# Fitting a minibinder to a bacterial GNAT acetyltransferase

The binder covers an exposed strand edge and a neighboring helix on its target, a bacterial GNAT-family acetyltransferase. This 63-residue minibinder pairs its third strand with that edge and lays its own helix against the target's.

Target sequence: MKKQVMNAEDIYKVLDLYINYYNKAEGSSWNEKTAYKRIHQVISMEDSFSLIVEDKTKTLGFAMGYFKQYDDIIGYTLEEIVIDHKFQNRGYGTELVKRLENYVKDMGASCVELKAVNDKMHDNFYGKIGYQDSSSFIDKVKWLD

Starting binder: VRILRPYGVLFELYREGGNYYLTIRFELPDDSDDPMSDEEDDDGMRRLDKAAPELREMLRQVR

All structures and outcomes here are computed, not measured. Each variant is built on and compared with the reference, the best design so far.

## R60K+R63I

Does R60K+R63I bind better than the starting reference? No, predicted binding is on a par. Binder K60 still touches target D106 but lacks arginine's salt bridge. Binder I63 stays against target M107, giving up a hydrogen bond to its backbone and contact with target F67. These lost interactions appear dispensable here.

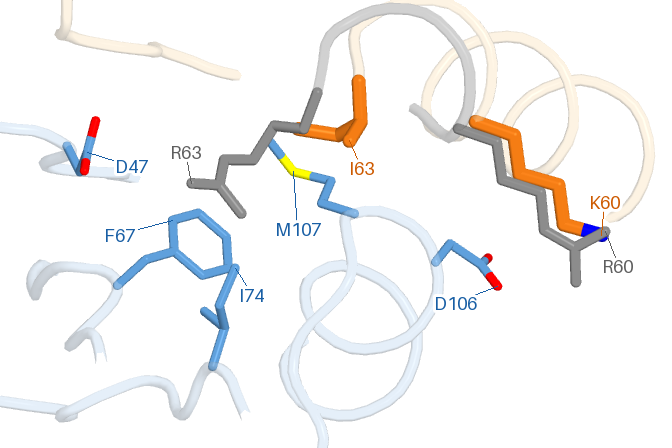
R60K+R63I near target F67, D106 and M107, with old side chains gray, new ones orange and target residues blue. These views use one predicted model apiece and draw its polar contacts as dashes; the discussion ignores those that don't recur across predictions.

## R25P+F26L

If R25P+F26L were the only difference, would binding stay the same? No, it is predicted to fall sharply. In the reference, binder R25 forms a salt bridge with target E54, while binder F26 bonds to that residue's backbone and touches target V53. The variant cannot be placed reliably. Proline may disrupt strand pairing, though its effect is not isolated.

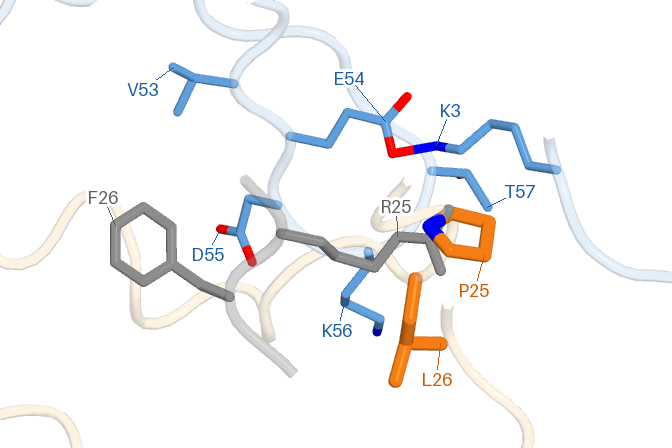
R25P+F26L laid onto the reference pose, near target V53 and E54.

## A52E

Is A52E worth keeping? Yes, predicted binding improves greatly, and this variant becomes the reference. Alanine makes no lasting target contact, whereas glutamate reaches from the binder helix to form a salt bridge with target R99 and a hydrogen bond and packing contact with target Y103. Binder R56 also gains contacts with target N102 and Y103. Glutamate's length and charge probably let it serve two partners at once.

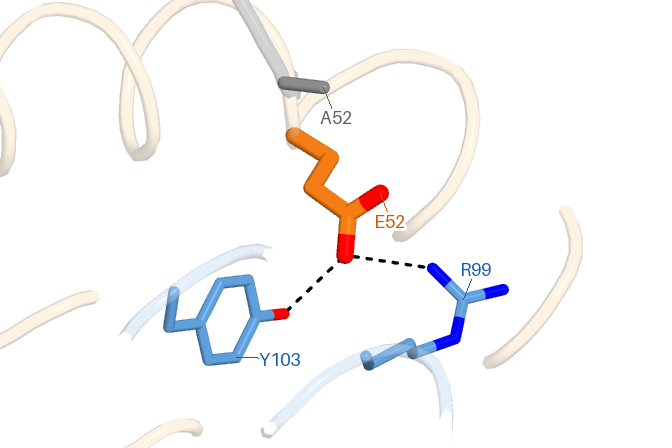
A52E beside target R99 and Y103.

## N19Y+L22Y

How does N19Y+L22Y rate as a modification? Very harmful, the prediction suggests. Binder Y19 touches target E46, replacing asparagine's hydrogen bonds to target I43, M45 and S48. Binder L22 nestles among target F49, L51 and Y103, but as tyrosine its backbone pairing slips from target S50 and I52 to S48 and S50. The bulkier pair may not fit the original strand alignment.

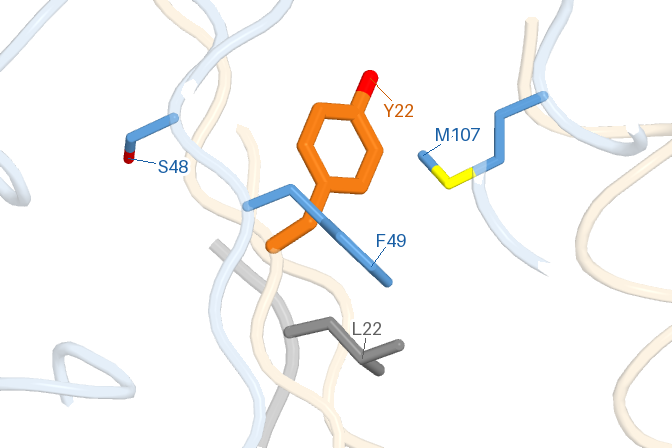
L22Y near target S48, F49 and M107, with the old binder laid onto the new pose.

## D49E+R63F

How would D49E+R63F change the interaction? It is expected to weaken it. Despite keeping the charge, binder E49 only grazes target R99, aspartate's salt-bridge partner. Binder F63 retains target M107 but loses target F67. Either mutation could be responsible.

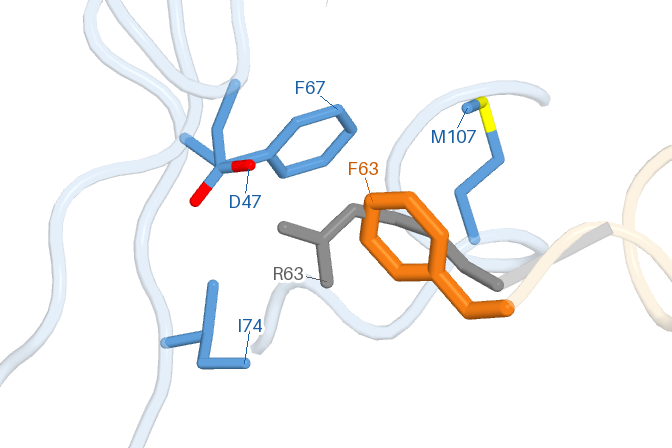
R63F near target F67 and M107.

## R56L+R60A

Compared with the reference, does R56L+R60A improve binding? No, predicted binding declines. Both binder arginines form salt bridges with target D106. Leucine preserves the packing against target N102, Y103 and D106, while alanine hardly reaches the target. The lost charge pairing is a likely cause.

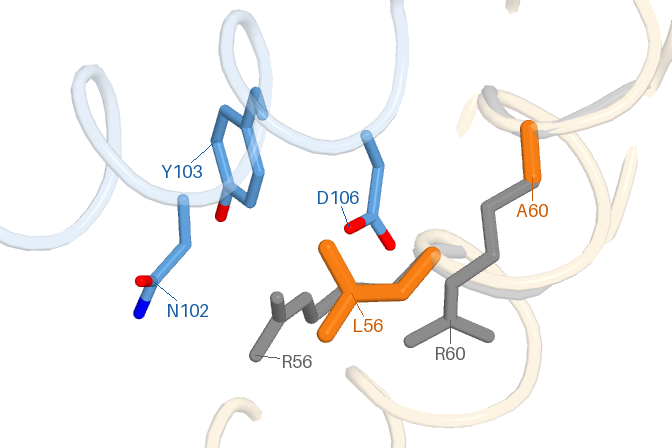
R56L+R60A beside target N102, Y103 and D106.

## Y20T+I24N

Would binding hold steady with Y20T+I24N? No, it is predicted to drop steeply, and no dependable pose emerges. In the reference, binder Y20 covers target F49 and M107, and binder I24 meets target L51 and Y103. Polar replacements plausibly deprive the paired strand of hydrophobic support.

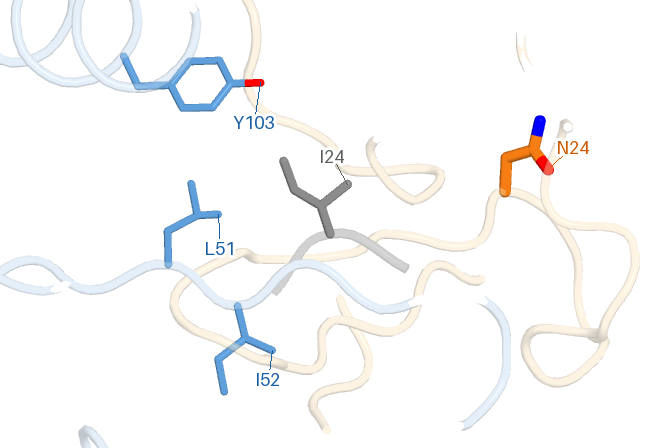
I24N laid onto the reference pose, near target L51, I52 and Y103.

## Y21Q+I24V

Would Y21Q+I24V be worth adopting? Not especially; modelled binding barely changes, so the reference stands. Binder Q21 trades contact with target V5 for a hydrogen bond to the backbone of target M6. Binder V24 keeps the strand pairing but no longer reaches target L51 or Y103. A gain and a loss may cancel.

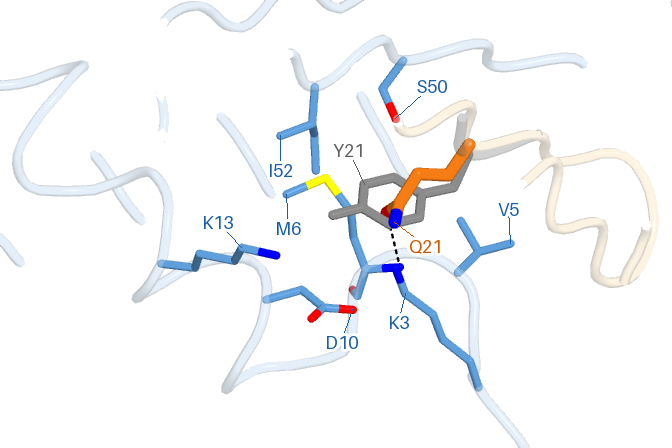
Y21Q near target V5, M6 and I52.

## R15E+Y21Q

How should we rate R15E+Y21Q? Beneficial, by prediction, and both mutations enter the reference. Binder Q21 again bonds to the backbone of target M6, and binder T23 gains contact with target E54. Binder E15 just brushes target V5, where arginine has no stable contact. Neither mutation is tested alone, and the contacts do not settle the credit.

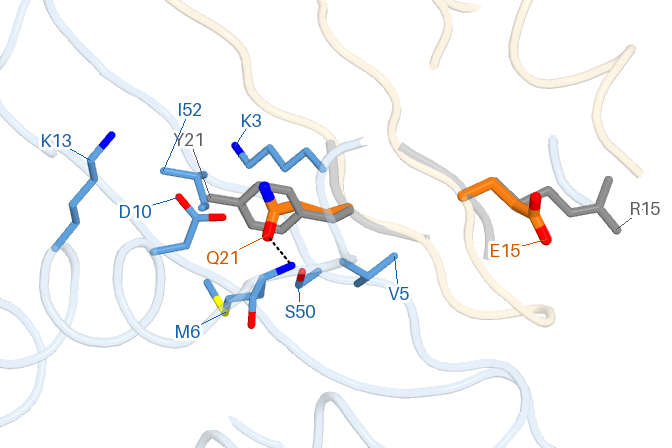
R15E+Y21Q near target V5, M6 and I52.

## E16P+L22I

What would E16P+L22I do to the interaction? It would weaken it greatly, as modelled. Proline in the binder's second strand removes glutamate's hydrogen bond to the backbone of target V5. Binder I22 keeps its backbone pairing but loses target Y103. Strand distortion and altered side-chain branching could both contribute.

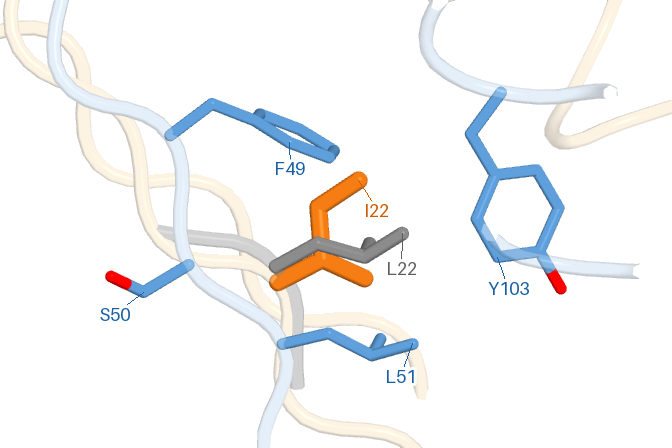
L22I among target F49, L51 and Y103.

## D49R+L59W

Does the D49R+L59W version bind better than the reference? No, predicted binding is far poorer. Binder R49 puts a positive charge beside target R99, replacing a salt bridge with likely repulsion. Binder W59 adds target F49 to leucine's partners, target Y103 and M107, but may be too bulky there.

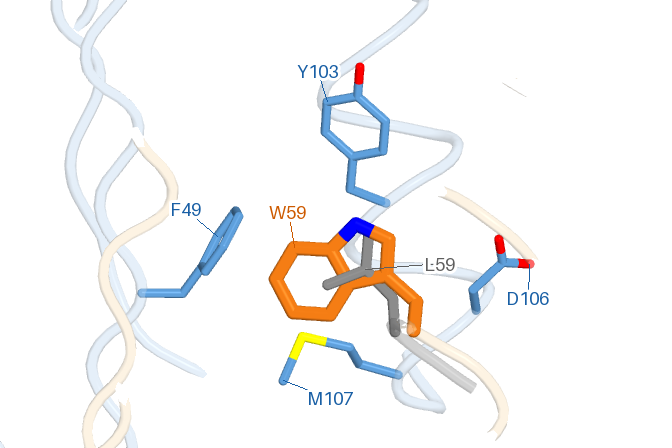
L59W near target F49, Y103 and M107.

## L59F

If L59F were the only difference, would binding remain the same? No, computed binding decreases sharply. Like tryptophan, phenylalanine gains target F49, yet binder V62 loses target M107 and binder D41 loses its salt bridge to target R90. An aromatic ring here may unsettle the helix, so touching more residues need not mean fitting better.

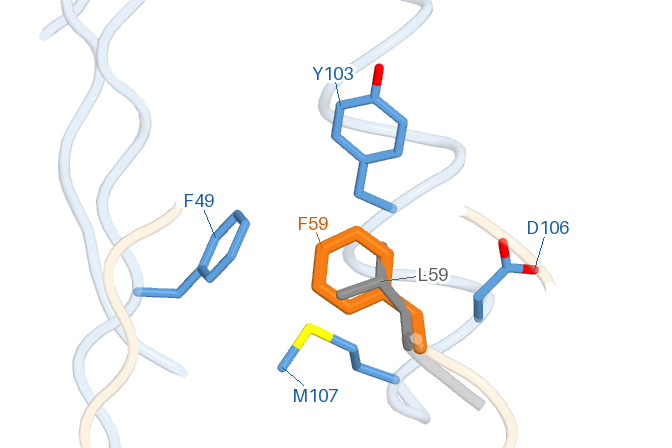
L59F near target F49, Y103 and M107.

## Y20F+L48R

Is Y20F+L48R worth carrying forward? No, predicted binding declines greatly. Binder F20 preserves tyrosine's contacts, while binder R48 presses a positive charge against target R99, where leucine is neutral. Repulsion is the likelier explanation, though the mutations are not separated.

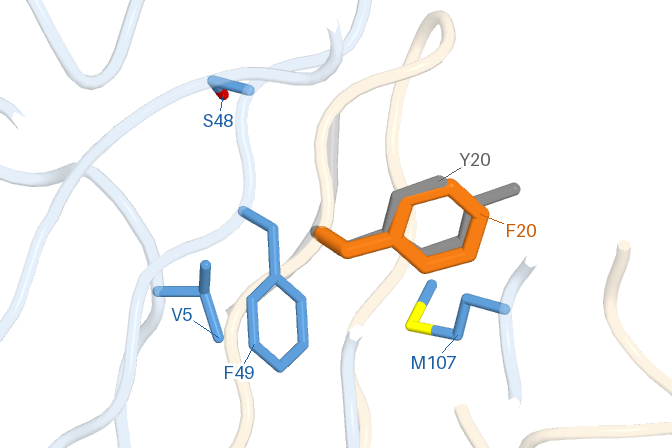
Y20F beside target S48, F49 and M107.

## E52D+R56E

What rating does E52D+R56E earn? Strongly harmful in the prediction, with no trustworthy pose. Aspartate at binder position 52 may be too short to link target R99 and Y103. Glutamate at binder position 56 would face target D106 with a like charge in place of a salt bridge.

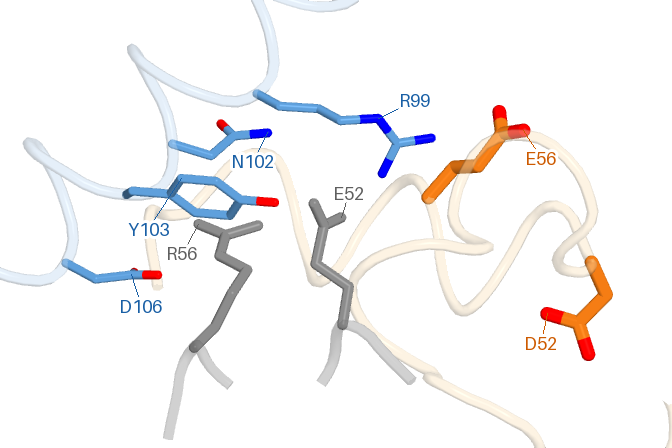
E52D+R56E laid onto the reference pose, near target R99, Y103 and D106.

## Y14K+D41L

How would Y14K+D41L affect the interaction? It is predicted to strengthen it, making this the new reference. Binder K14 exchanges contact with target K3 for a salt bridge to target D10. Binder L41 gives up a salt bridge to target R90 but rests against both F87 and Y92 of the target, aromatic rings that should suit leucine. Either exchange may supply the gain.

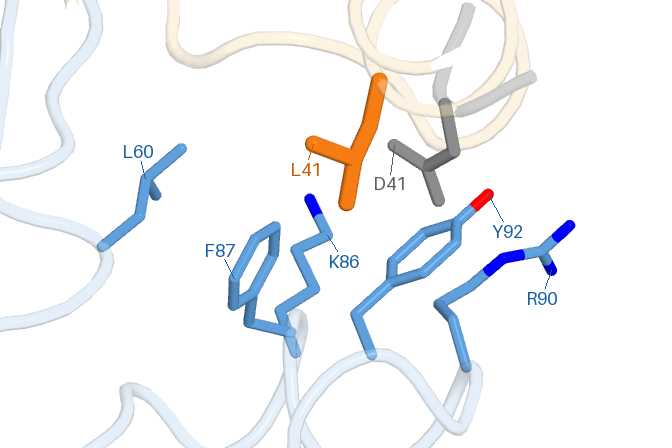
D41L near target F87, R90 and Y92.

## D49Y+L55E

Does D49Y+L55E improve on the reference? No, modelled binding falls substantially. Binder Y49 loses the salt bridge to target R99. Binder E55 forms one and hydrogen-bonds to target Y103, which leucine only leans on, but binder E52 loses its hold on that tyrosine. The two glutamates may compete for the same partners.

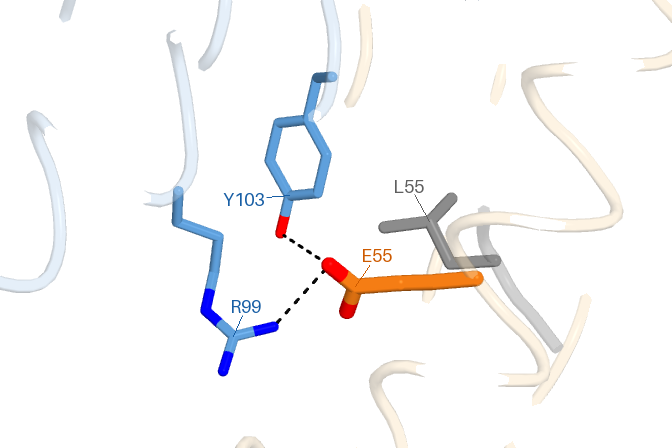
L55E beside target R99 and Y103.

## Q21R+D42T

Would binding stay the same with Q21R+D42T? Yes, it is predicted to be about equal, and the reference stays. Binder R21 gains a salt bridge to target D10 as binder K14 loses its own. Binder T42 gives up aspartate's salt bridge to target R90 and hydrogen bond to target Y92, perhaps offset by binder R21 bonding to the backbone of target V5.

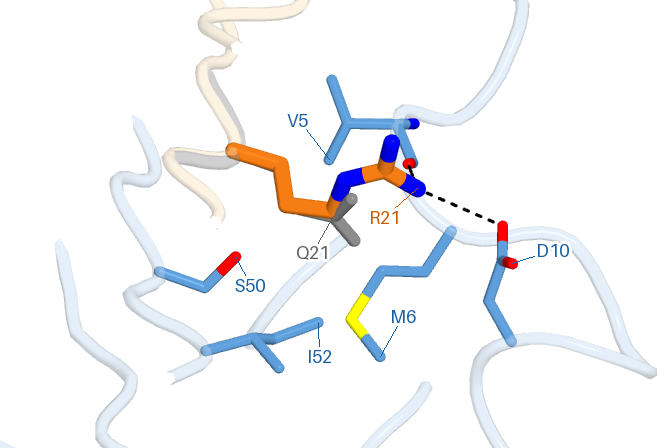
Q21R near target V5, M6 and D10.

## What this target wants

The best design is the Y14K+D41L variant, which also carries R15E, Y21Q and A52E. It is predicted to bind far better than the start, with a confidently modelled interface.

Final binder: VRILRPYGVLFELKEEGGNYQLTIRFELPDDSDDPMSDEELDDGMRRLDKAEPELREMLRQVR

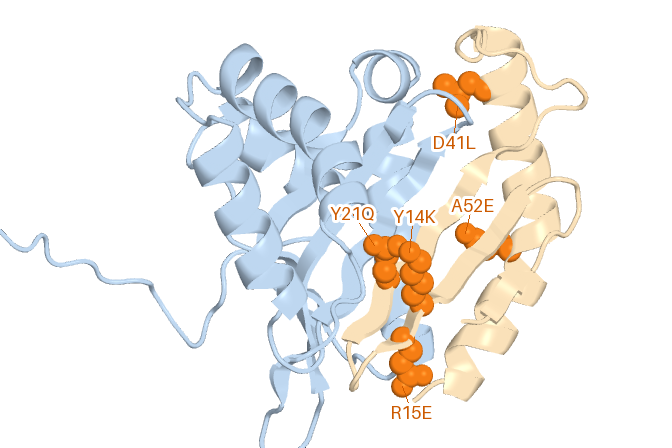
The final complex, with the target pale blue, the binder pale orange and side chains that differ from the start as orange spheres.

The predictions favor a binder strand paired along target S48 to E54, supported by hydrophobic side chains at binder positions 20, 22, 24 and 26. Binder position 21 is more permissive. On the binder helix, the clearest preferences are glutamate at 52, reaching target R99 and Y103, and leucine rather than an aromatic at 59.

Paired mutations, which are less decisive, favor binder D49 and nonpolar L48 beside target R99, binder L55 against target Y103, and binder R56 opposite target D106. They also support binder K14 near target D10 together with binder L41 against target F87 and Y92.

The predictions disfavor variants that put proline in the binder's strands, tyrosines at its positions 19 and 22, or positive charge beside target R99. They also suggest checking whether each new contact simply displaces an existing one.